What a Nanobody Needs to Hold the UreE Surface

W71 is a striking feature of this site: a tryptophan on a strand of the target, with D22 close by, open to contact from a binder. Around it lie a loop containing M11, A12, A17 and D18, the acidic E61, a greasy stretch at I77, P78 and P79, and the basic K144. The target is the urease accessory protein UreE from Bacillota, a protein that helps deliver nickel to urease. The binder is a nanobody. Every structure here is a computer prediction, and each verdict on binding is read from those predicted complexes, not from a laboratory measurement.

Target, UreE: MILCEKILGSMADPAFADCQADYVEIEWHEAYKRLHQKTTGSGLEIGIRLDTDILTRGLREGDILWQDDNWVIAVTIPPCEAIVIDVDAAHPDMVAKVCYELGNKHAALLWGETEMQFVTPYNEPTLQLLNKLHGVTACKKLVKFNFDKSISSTVSSHTH

Starting nanobody: QVQLVESGGGLVQPGGSLRLSCVASGFTISDEYMNWFRQAPGKEREFVAGVYRFGGTPYYADSVKGRFTVSRDDAKNTVYLQMNSLKPEDTGVYYCKRKGWIGEPDLWGQGTQVTVSS

Predicted complex (target, then binder):
Amino acid sequence: MILCEKILGSMADPAFADCQADYVEIEWHEAYKRLHQKTTGSGLEIGIRLDTDILTRGLREGDILWQDDNWVIAVTIPPCEAIVIDVDAAHPDMVAKVCYELGNKHAALLWGETEMQFVTPYNEPTLQLLNKLHGVTACKKLVKFNFDKSISSTVSSHTH
Amino acid sequence: QVQLVESGGGLVQPGGSLRLSCVASGFTISDEYMNWFRQAPGKEREFVAGVYRFGGTPYYADSVKGRFTVSRDDAKNTVYLQMNSLKPEDTGVYYCKRKGWIGEPDLWGQGTQVTVSS
Repeated sequence: MILCEKILGSMADPAFADCQADYVEIEWHEAYKRLHQKTTGSGLEIGIRLDTDILTRGLREGDILWQDDNWVIAVTIPPCEAIVIDVDAAHPDMVAKVCYELGNKHAALLWGETEMQFVTPYNEPTLQLLNKLHGVTACKKLVKFNFDKSISSTVSSHTH
Repeated sequence: QVQLVESGGGLVQPGGSLRLSCVASGFTISDEYMNWFRQAPGKEREFVAGVYRFGGTPYYADSVKGRFTVSRDDAKNTVYLQMNSLKPEDTGVYYCKRKGWIGEPDLWGQGTQVTVSS
């Protein structure tokens, strides 16, 4: 079993552009855990044991966990169900309301494509609450979370 | 039947713009790392720009940052390379590539010629 103890680089680095890649699938809610036991896409069993800085950084799409001669093991984080939240430009004060309601629920919160758009993990009660807010439109979509756009200091504080 | 076809190359003056297209067949580009490479005569193929599988912030070689923009249209299964402020050193054959996984080779297109000259 391969033991992966640090992030070596990224699939976005030109240095890895010609390396063969195997992948390990990490769900977004697992990305902030230090310890994982996973099977790669090629069937390889790996252990992941990361330092505490991962609790705030999180694993990201394309993170390289292992390198051998001409192949790597890379993290892939598939799209997940989320709520995309649009605040009407005519009701800018509702930005504060949206952020307060999600913060009160300890929900992860990310910037969307504009300063008036937000993304949070899907939760049906949250979707229904948001759609009751005047000037706010919320819809369920499959998205890839961009952790560089995180507003919240903790993406998830609980796992089962 | 799995293939990549580049188009949009041509002759352009320095400072001009071109938009390259890469149409994919036989697979879904949103599930893949898609890259642009280029090769000048007598030189090795070099990385230009890329997009992550499932989306994400595009990434670029230092020599093209701020001038080139890579994008993807999932509905058309197409990757684009918008090239602005072109320089003679951008001359070469531009290739679209799908990153292979272990046990699979990279998939390359046939390339499209870009020539930047007065």

Residues are numbered sequentially along each chain, not by an antibody scheme. The starting design is the first incumbent, and each new design is compared with the incumbent of the moment.

What happens if two CDR2 and CDR1 tyrosines and a glycine change together, as Y33D, Y52H and G56D? In the incumbent, Y33 packs on target M11 and hydrogen-bonds to E61 and the backbone of G62, Y52 packs on A12 and E61, and G56 lies at the edge of K144. Predicted affinity decreases sharply, and the incumbent stays. No reliable pose emerges, so the new contacts cannot be read. One likely problem is that D33 would put a negative charge beside E61.

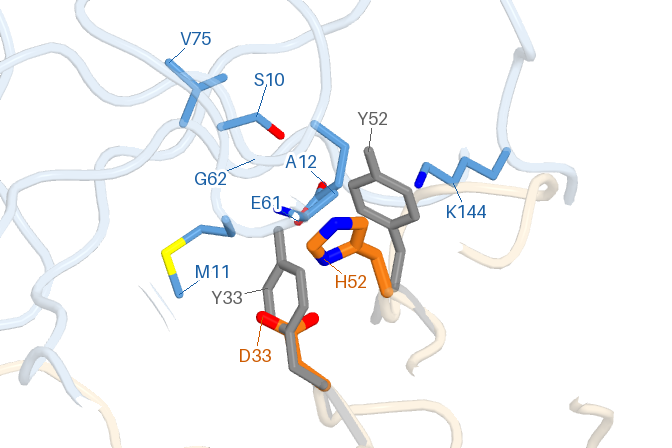
Y33D and Y52H near target residues M11, A12 and E61, with old side chains in gray, new ones in orange and the target in blue, laid onto the earlier design's pose. Here and below, any dashes link polar atoms that lie close in one sampled model; only those that persist from model to model count as bonds in the text.

Can smaller polar side chains serve at three other positions? R53Q replaces an arginine packed on E61, G100S a glycine near A21, and D106S an aspartate close to the like-charged D18. This design is predicted to bind more weakly, so the incumbent stays. Q53 only grazes K144, S100 forms a backbone hydrogen bond with A21, and S106 touches nothing steadily. Contacts from Y52 to A12, F54 to P78 and G55 to K144 also disappear. Losing the arginine's charge near E61 may contribute, but the three mutations are not separated.

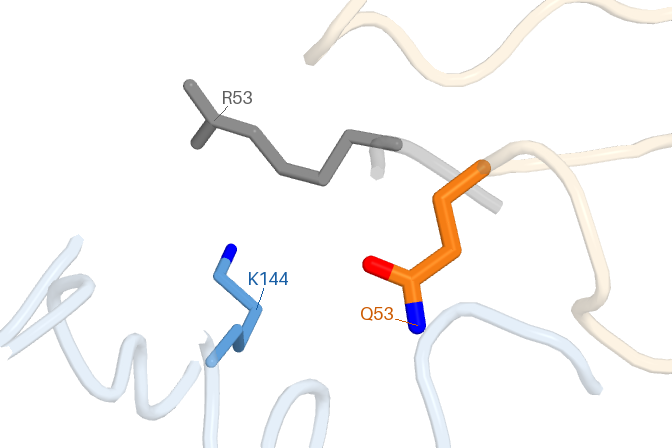
R53Q near target K144, with the old binder laid onto the new pose.

Does the CDR3 tryptophan that packs on target Y23 have to be a tryptophan? W101R tests that alone. The mutation is predicted to be beneficial, and R101 enters the incumbent. It still packs on Y23, while R53 shifts from E61 to Y23 and hydrogen-bonds to T76, and G100 gains a backbone hydrogen bond with A21. The salt bridge from K97 to D18 is lost. Arginine probably works because its long side chain can cover an aromatic ring while its charge suits a site with several acids.

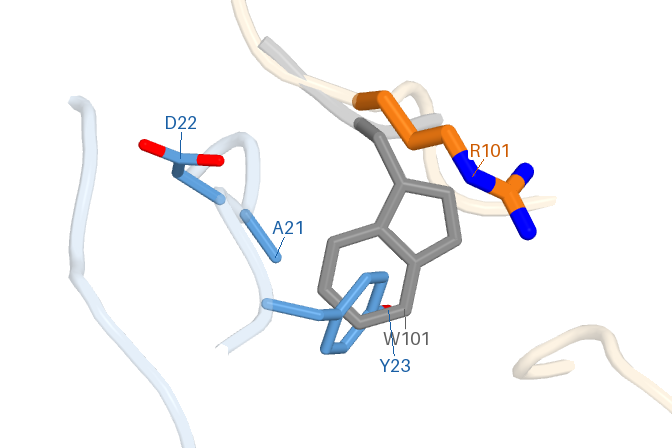
W101R beside target residues A21, D22 and Y23.

How much of the rest of CDR3 can change at once? K99 packs on M11 and hydrogen-bonds to the backbone of F16, A17 and C19; I102 packs on D22 and W71 and shares a backbone hydrogen bond with A21; D106 sits near D18. The mutations are K99I, I102V and D106N. Together they are expected to enhance affinity, and all three are carried forward. I99 keeps only M11, V102 keeps all of I102's contacts, and N106 lies near D18 and Q20. N35 now hydrogen-bonds to the backbone of A17, and K97 to that of D18. Removing the like charge at 106 is a plausible help, though not an isolated one.

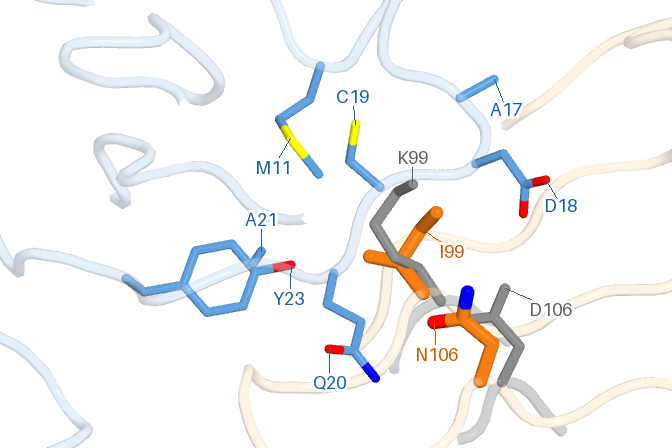
K99I and D106N near target residues M11, D18 and Q20.

What about residues that do not steadily touch the target? I29V, E32Y and T57I all change such positions. The combination is predicted to be strongly deleterious and is dropped. I57 does pack on K144, but Y33 loses its hydrogen bond to the backbone of G62, Y52 loses A12, and G55 loses its backbone hydrogen bond to K144. These losses fit a weaker interface, but do not show which mutation causes them.

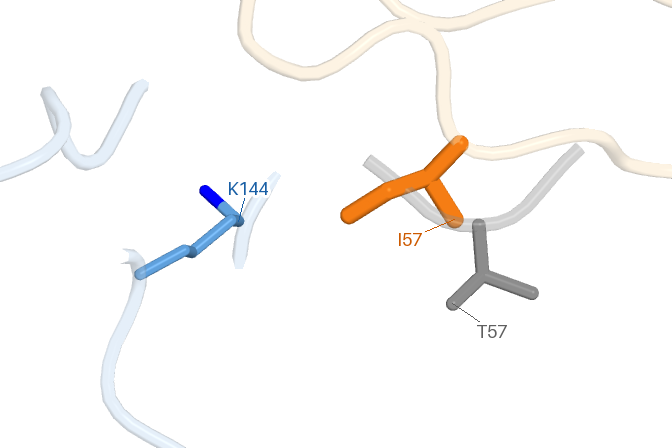
T57I near target K144, with the old binder laid onto the new pose.

Is T57I enough to cause that drop? Here it is made alone, replacing a threonine without steady target contact. It is predicted to be neutral, and the incumbent keeps T57. I57 finds no steady contact either, which fits the lack of effect, while W108 now packs on D18. The earlier loss therefore needs I29V, E32Y or the combination.

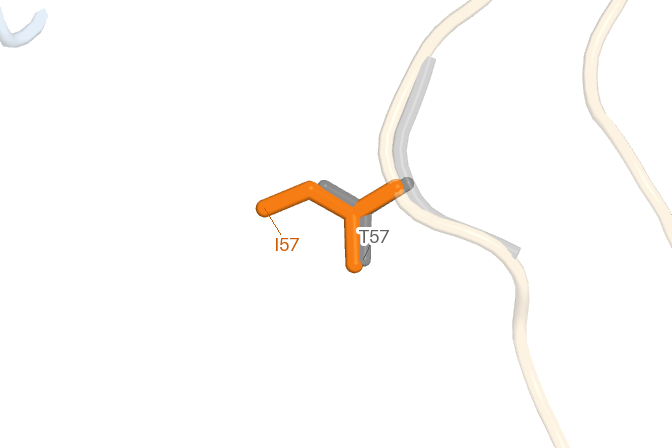
T57I, with no target residue close enough to be drawn.

Could bulkier, greasier side chains improve the middle of the site? R53L replaces an arginine packed on Y23 and E61, R101W one packed on Y23, and V102I a valine on D22 and W71. Predicted affinity falls steeply, and the incumbent stands. No pose can be trusted. W101 and I102 were both present in the starting design, so neither is always ruinous; the loss of two positive charges near acidic residues is one possible cause.

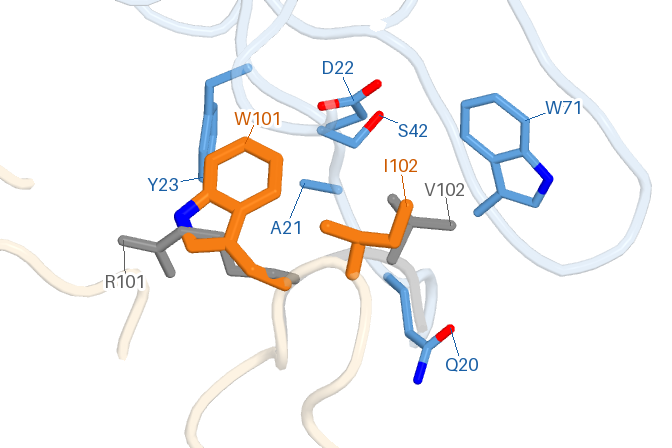
R101W and V102I near target residues D22, Y23 and W71, laid onto the earlier design's pose.

Does F54, packed on P78 and P79, need to be aromatic, or will a polar side chain do? The single mutation F54Q asks directly. It is expected to reduce affinity greatly, and F54 stays. The new pose is too uncertain to interpret, but a polar amide is a poor match for a greasy proline surface.

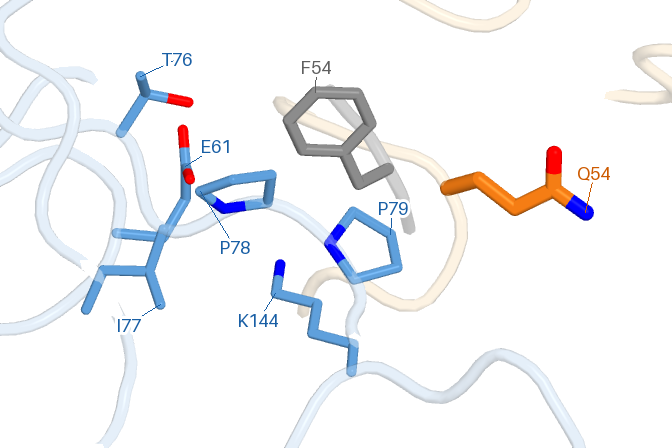
F54Q near target residues I77, P78 and P79, laid onto the earlier design's pose.

Does G100, which shares a backbone hydrogen bond with A21, tolerate a side chain? G100S is the only change. The prediction is neutral, and the incumbent keeps glycine. The A21 bond survives, I99 gains C19 and W108 gains D18, while K97 loses its hydrogen bond to the backbone of D18. Since the main contact at 100 comes from the backbone, a small side chain probably matters little.

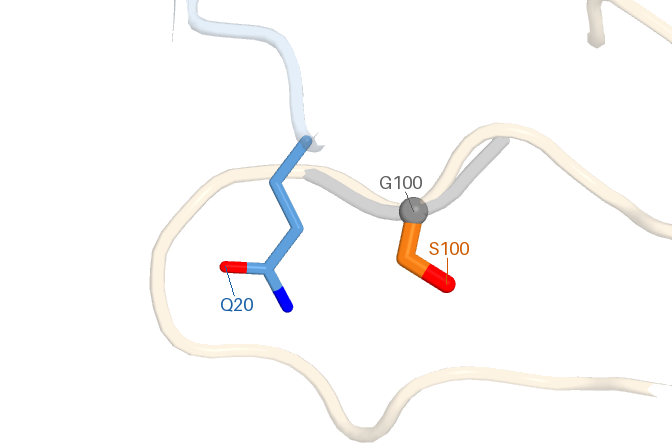
G100S near target Q20.

Can the side chains facing Y23, E61, the prolines and M11 be exchanged together? R53I, F54H and I99F do so. This design is predicted to bind far more weakly and is set aside. There is no dependable pose. Histidine is smaller and more polar than phenylalanine, so F54H may be costly, but R53I and I99F could also contribute.

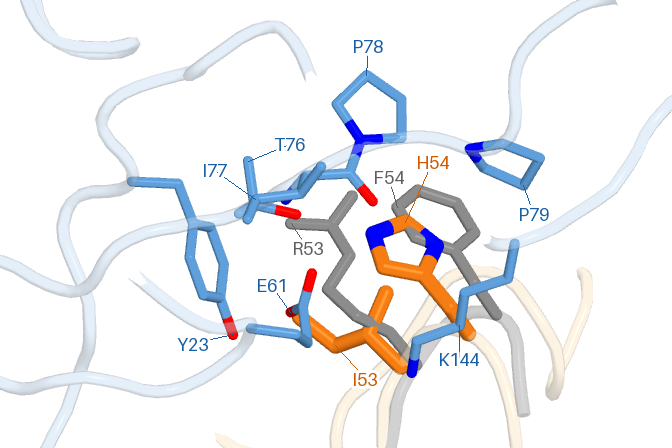
R53I and F54H near target residues Y23, E61, P78 and P79, laid onto the earlier design's pose.

What if R53L and V102I are paired with M34I, at a position without steady target contact? R53 still packs on Y23 and E61, and V102 on D22 and W71. A large loss of affinity is predicted, and the incumbent remains. Again the pose is unreliable. Leucine cannot supply arginine's charge near E61, although the design does not isolate that effect.

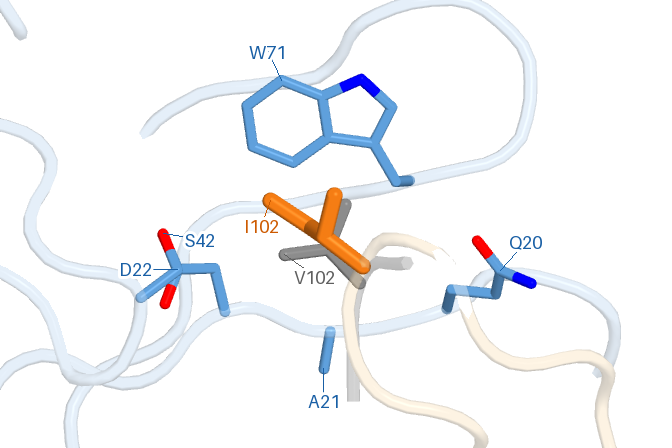
V102I near target residues A21, D22 and W71.

How does the site take G56D, I99N and V102P? G56 only skirts K144, I99 packs on M11, and V102 both packs on D22 and W71 and bonds to A21 through its backbone. The net effect is predicted to be neutral, so nothing is carried forward. N99 hydrogen-bonds to the backbone of C19, P102 still packs on D22 and W71 but loses the A21 bond, and N106 gains hydrogen bonds to D18. N35, G55 and K97 each lose a hydrogen bond. Gains and losses may roughly cancel.

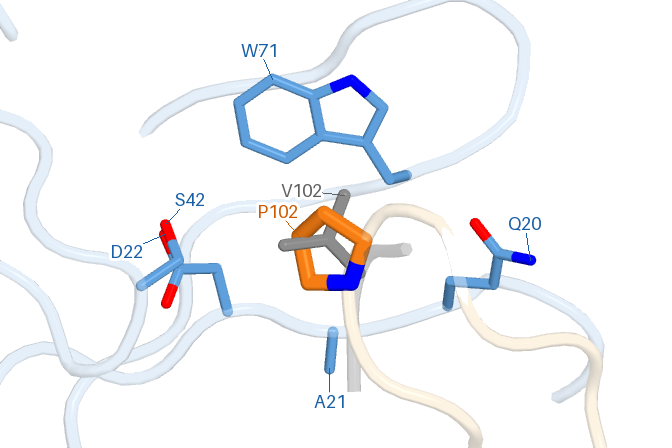
V102P near target residues A21, D22 and W71.

Are the long basic side chains of CDR3 replaceable by short ones? K97 forms a salt bridge with D18 and hydrogen-bonds to its backbone, R101 packs on Y23, and G103 lies near Q20. The mutations are K97S, R101T and G103A. They are predicted to be severely deleterious together, and the incumbent holds. No pose is clear enough to read. Uncharged serine cannot form a salt bridge with D18, a likely part of the cost.

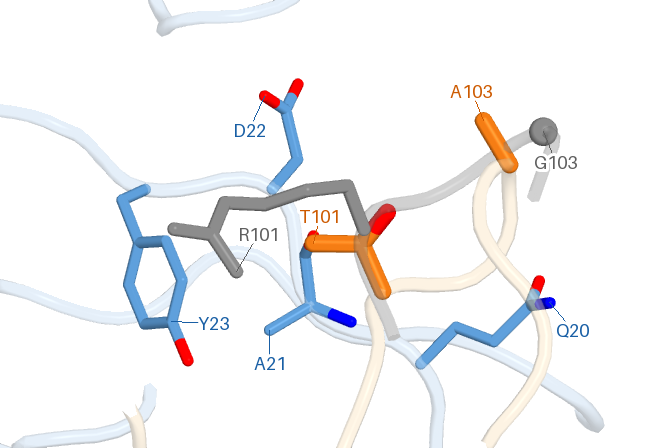
R101T and G103A near target residues Q20, D22 and Y23, laid onto the earlier design's pose.

What do N35T, G56A and Y59H do? N35 hydrogen-bonds to the backbone of A17, G56 borders K144, and Y59 packs on A12. Predicted affinity decreases markedly, leaving the incumbent unchanged. The new arrangement cannot be resolved. Histidine offers a smaller, more polar surface than tyrosine to A12, but the loss cannot be assigned to Y59H alone.

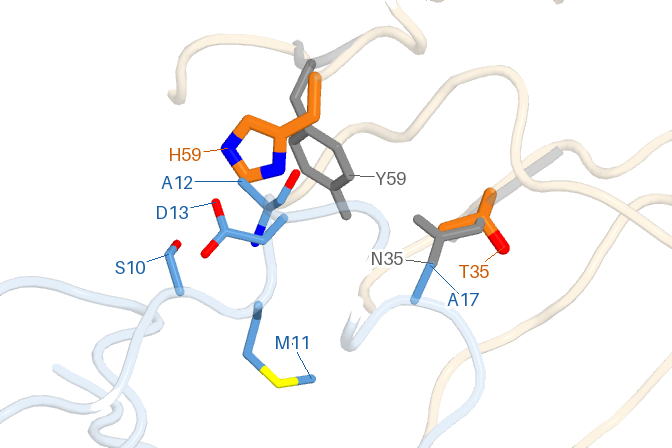
N35T and Y59H near target residues M11, A12 and A17, laid onto the earlier design's pose.

Does an aromatic side chain at 101 fare differently with I102 and an acid at 106? R101F, V102I and N106D change contacts with Y23, with A21, D22 and W71, and with the edge of D18 and Q20. The design is expected to reduce affinity by a wide margin and is rejected. Its pose is not trustworthy. D106 would restore a like charge near D18, one possible contributor.

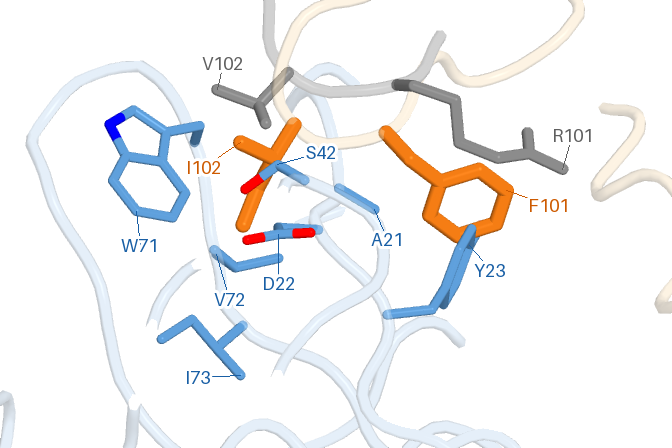
R101F and V102I near target residues D22, Y23 and W71, laid onto the earlier design's pose.

Can G55, whose backbone hydrogen-bonds to K144, use an acidic side chain there? G55E is tested alone. It is predicted to be neutral, and glycine stays. E55 packs on K144 and hydrogen-bonds to its backbone, Y52 gains a hydrogen bond to S10, and F54 packs on E61. The new side-chain contacts may simply replace what glycine's backbone already provided.

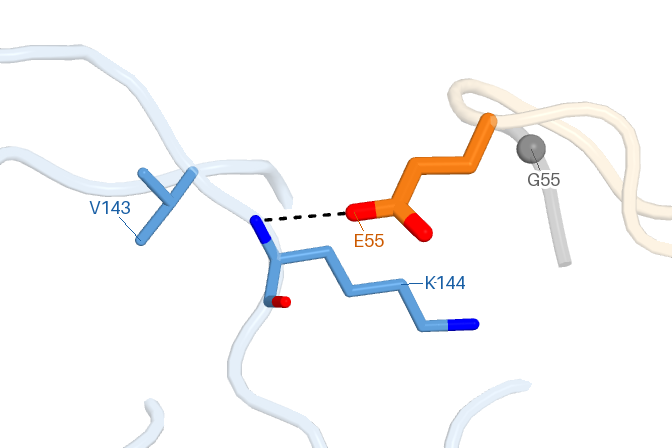
G55E near target residues V143 and K144.

What if T57I returns alongside N35H and G55A? N35 hydrogen-bonds to the backbone of A17, G55 bonds to K144 through its backbone, and T57 has no steady contact. Predicted affinity increases, and all three mutations join the incumbent. H35 packs on A17, A55 on N146, and I57 on N146, F147 and D148. Y52 also reaches S10 and F147, and F54 reaches K144, while K97 loses some D18 contact. Isoleucine's greasy side chain suits F147, but T57I alone was neutral, so the benefit seems to depend on its companions.

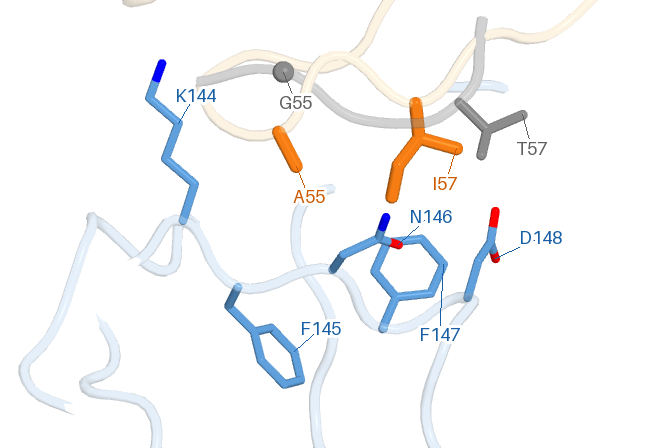
G55A and T57I near target residues K144, N146, F147 and D148.

Can the new incumbent accept I29V, H35N and R53M? I29 has no steady contact, H35 packs on A17, and R53 packs on Y23 and E61. The design is predicted to bind more weakly, so the incumbent survives. N35 regains its hydrogen bond to the backbone of A17, but M53 keeps only Y23, and Y33 loses E61 and G62. Methionine's lack of charge may matter near E61, though the mutations came together.

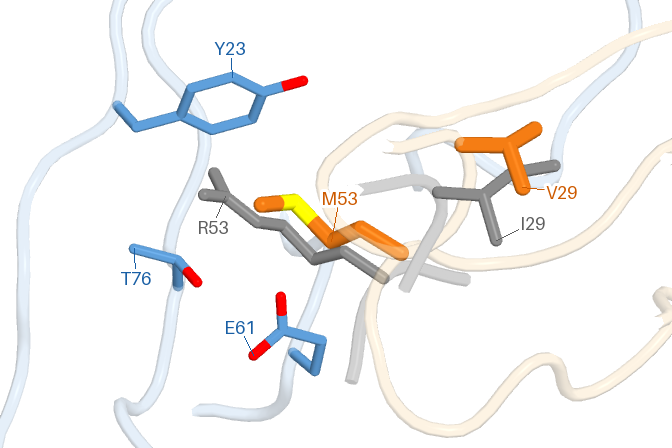
I29V and R53M near target residues Y23, E61 and T76.

The best design overall is therefore the one carrying N35H, G55A, T57I, K99I, W101R, I102V and D106N. It is predicted to bind far more tightly than the starting nanobody, with a confidently modelled interface.

Final nanobody: QVQLVESGGGLVQPGGSLRLSCVASGFTISDEYMHWFRQAPGKEREFVAGVYRFAGIPYYADSVKGRFTVSRDDAKNTVYLQMNSLKPEDTGVYYCKRIGRVGEPNLWGQGTQVTVSS

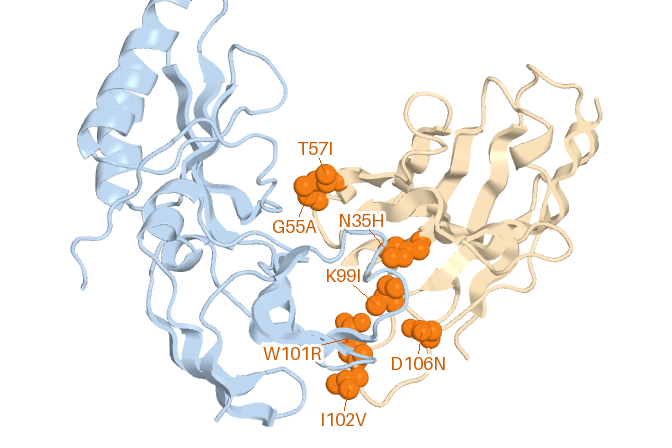
The whole final complex, with the target in pale blue, the binder in pale orange and the side chains that differ from the start as orange spheres.

What does this target want from a binder? The predictions favor an aromatic, nonpolar side chain at 54 against I77, P78 and P79; F54Q is the clearest single warning. They favor arginine at 101 over tryptophan on Y23, while threonine and phenylalanine appeared only in losing combinations. Arginine at 53, near Y23 and E61, looks worth keeping: glutamine, leucine, isoleucine and methionine all lost, though never alone. Lysine at 97 suits D18, and tyrosines at 33, 52 and 59 serve M11, A12 and E61, but these too were tested only in groups.

Other positions are more forgiving. Position 100 works mainly through its backbone and accepts glycine or serine. At 102, a nonpolar side chain suits W71, with valine the present choice. Near K144 and F147, alanine at 55 and isoleucine at 57 are favored together with histidine at 35, not proven separately. What the predictions advise against is a polar replacement for F54, and, with less certainty, added acid near E61 or D18 and the loss of positive charge at 53 or 97.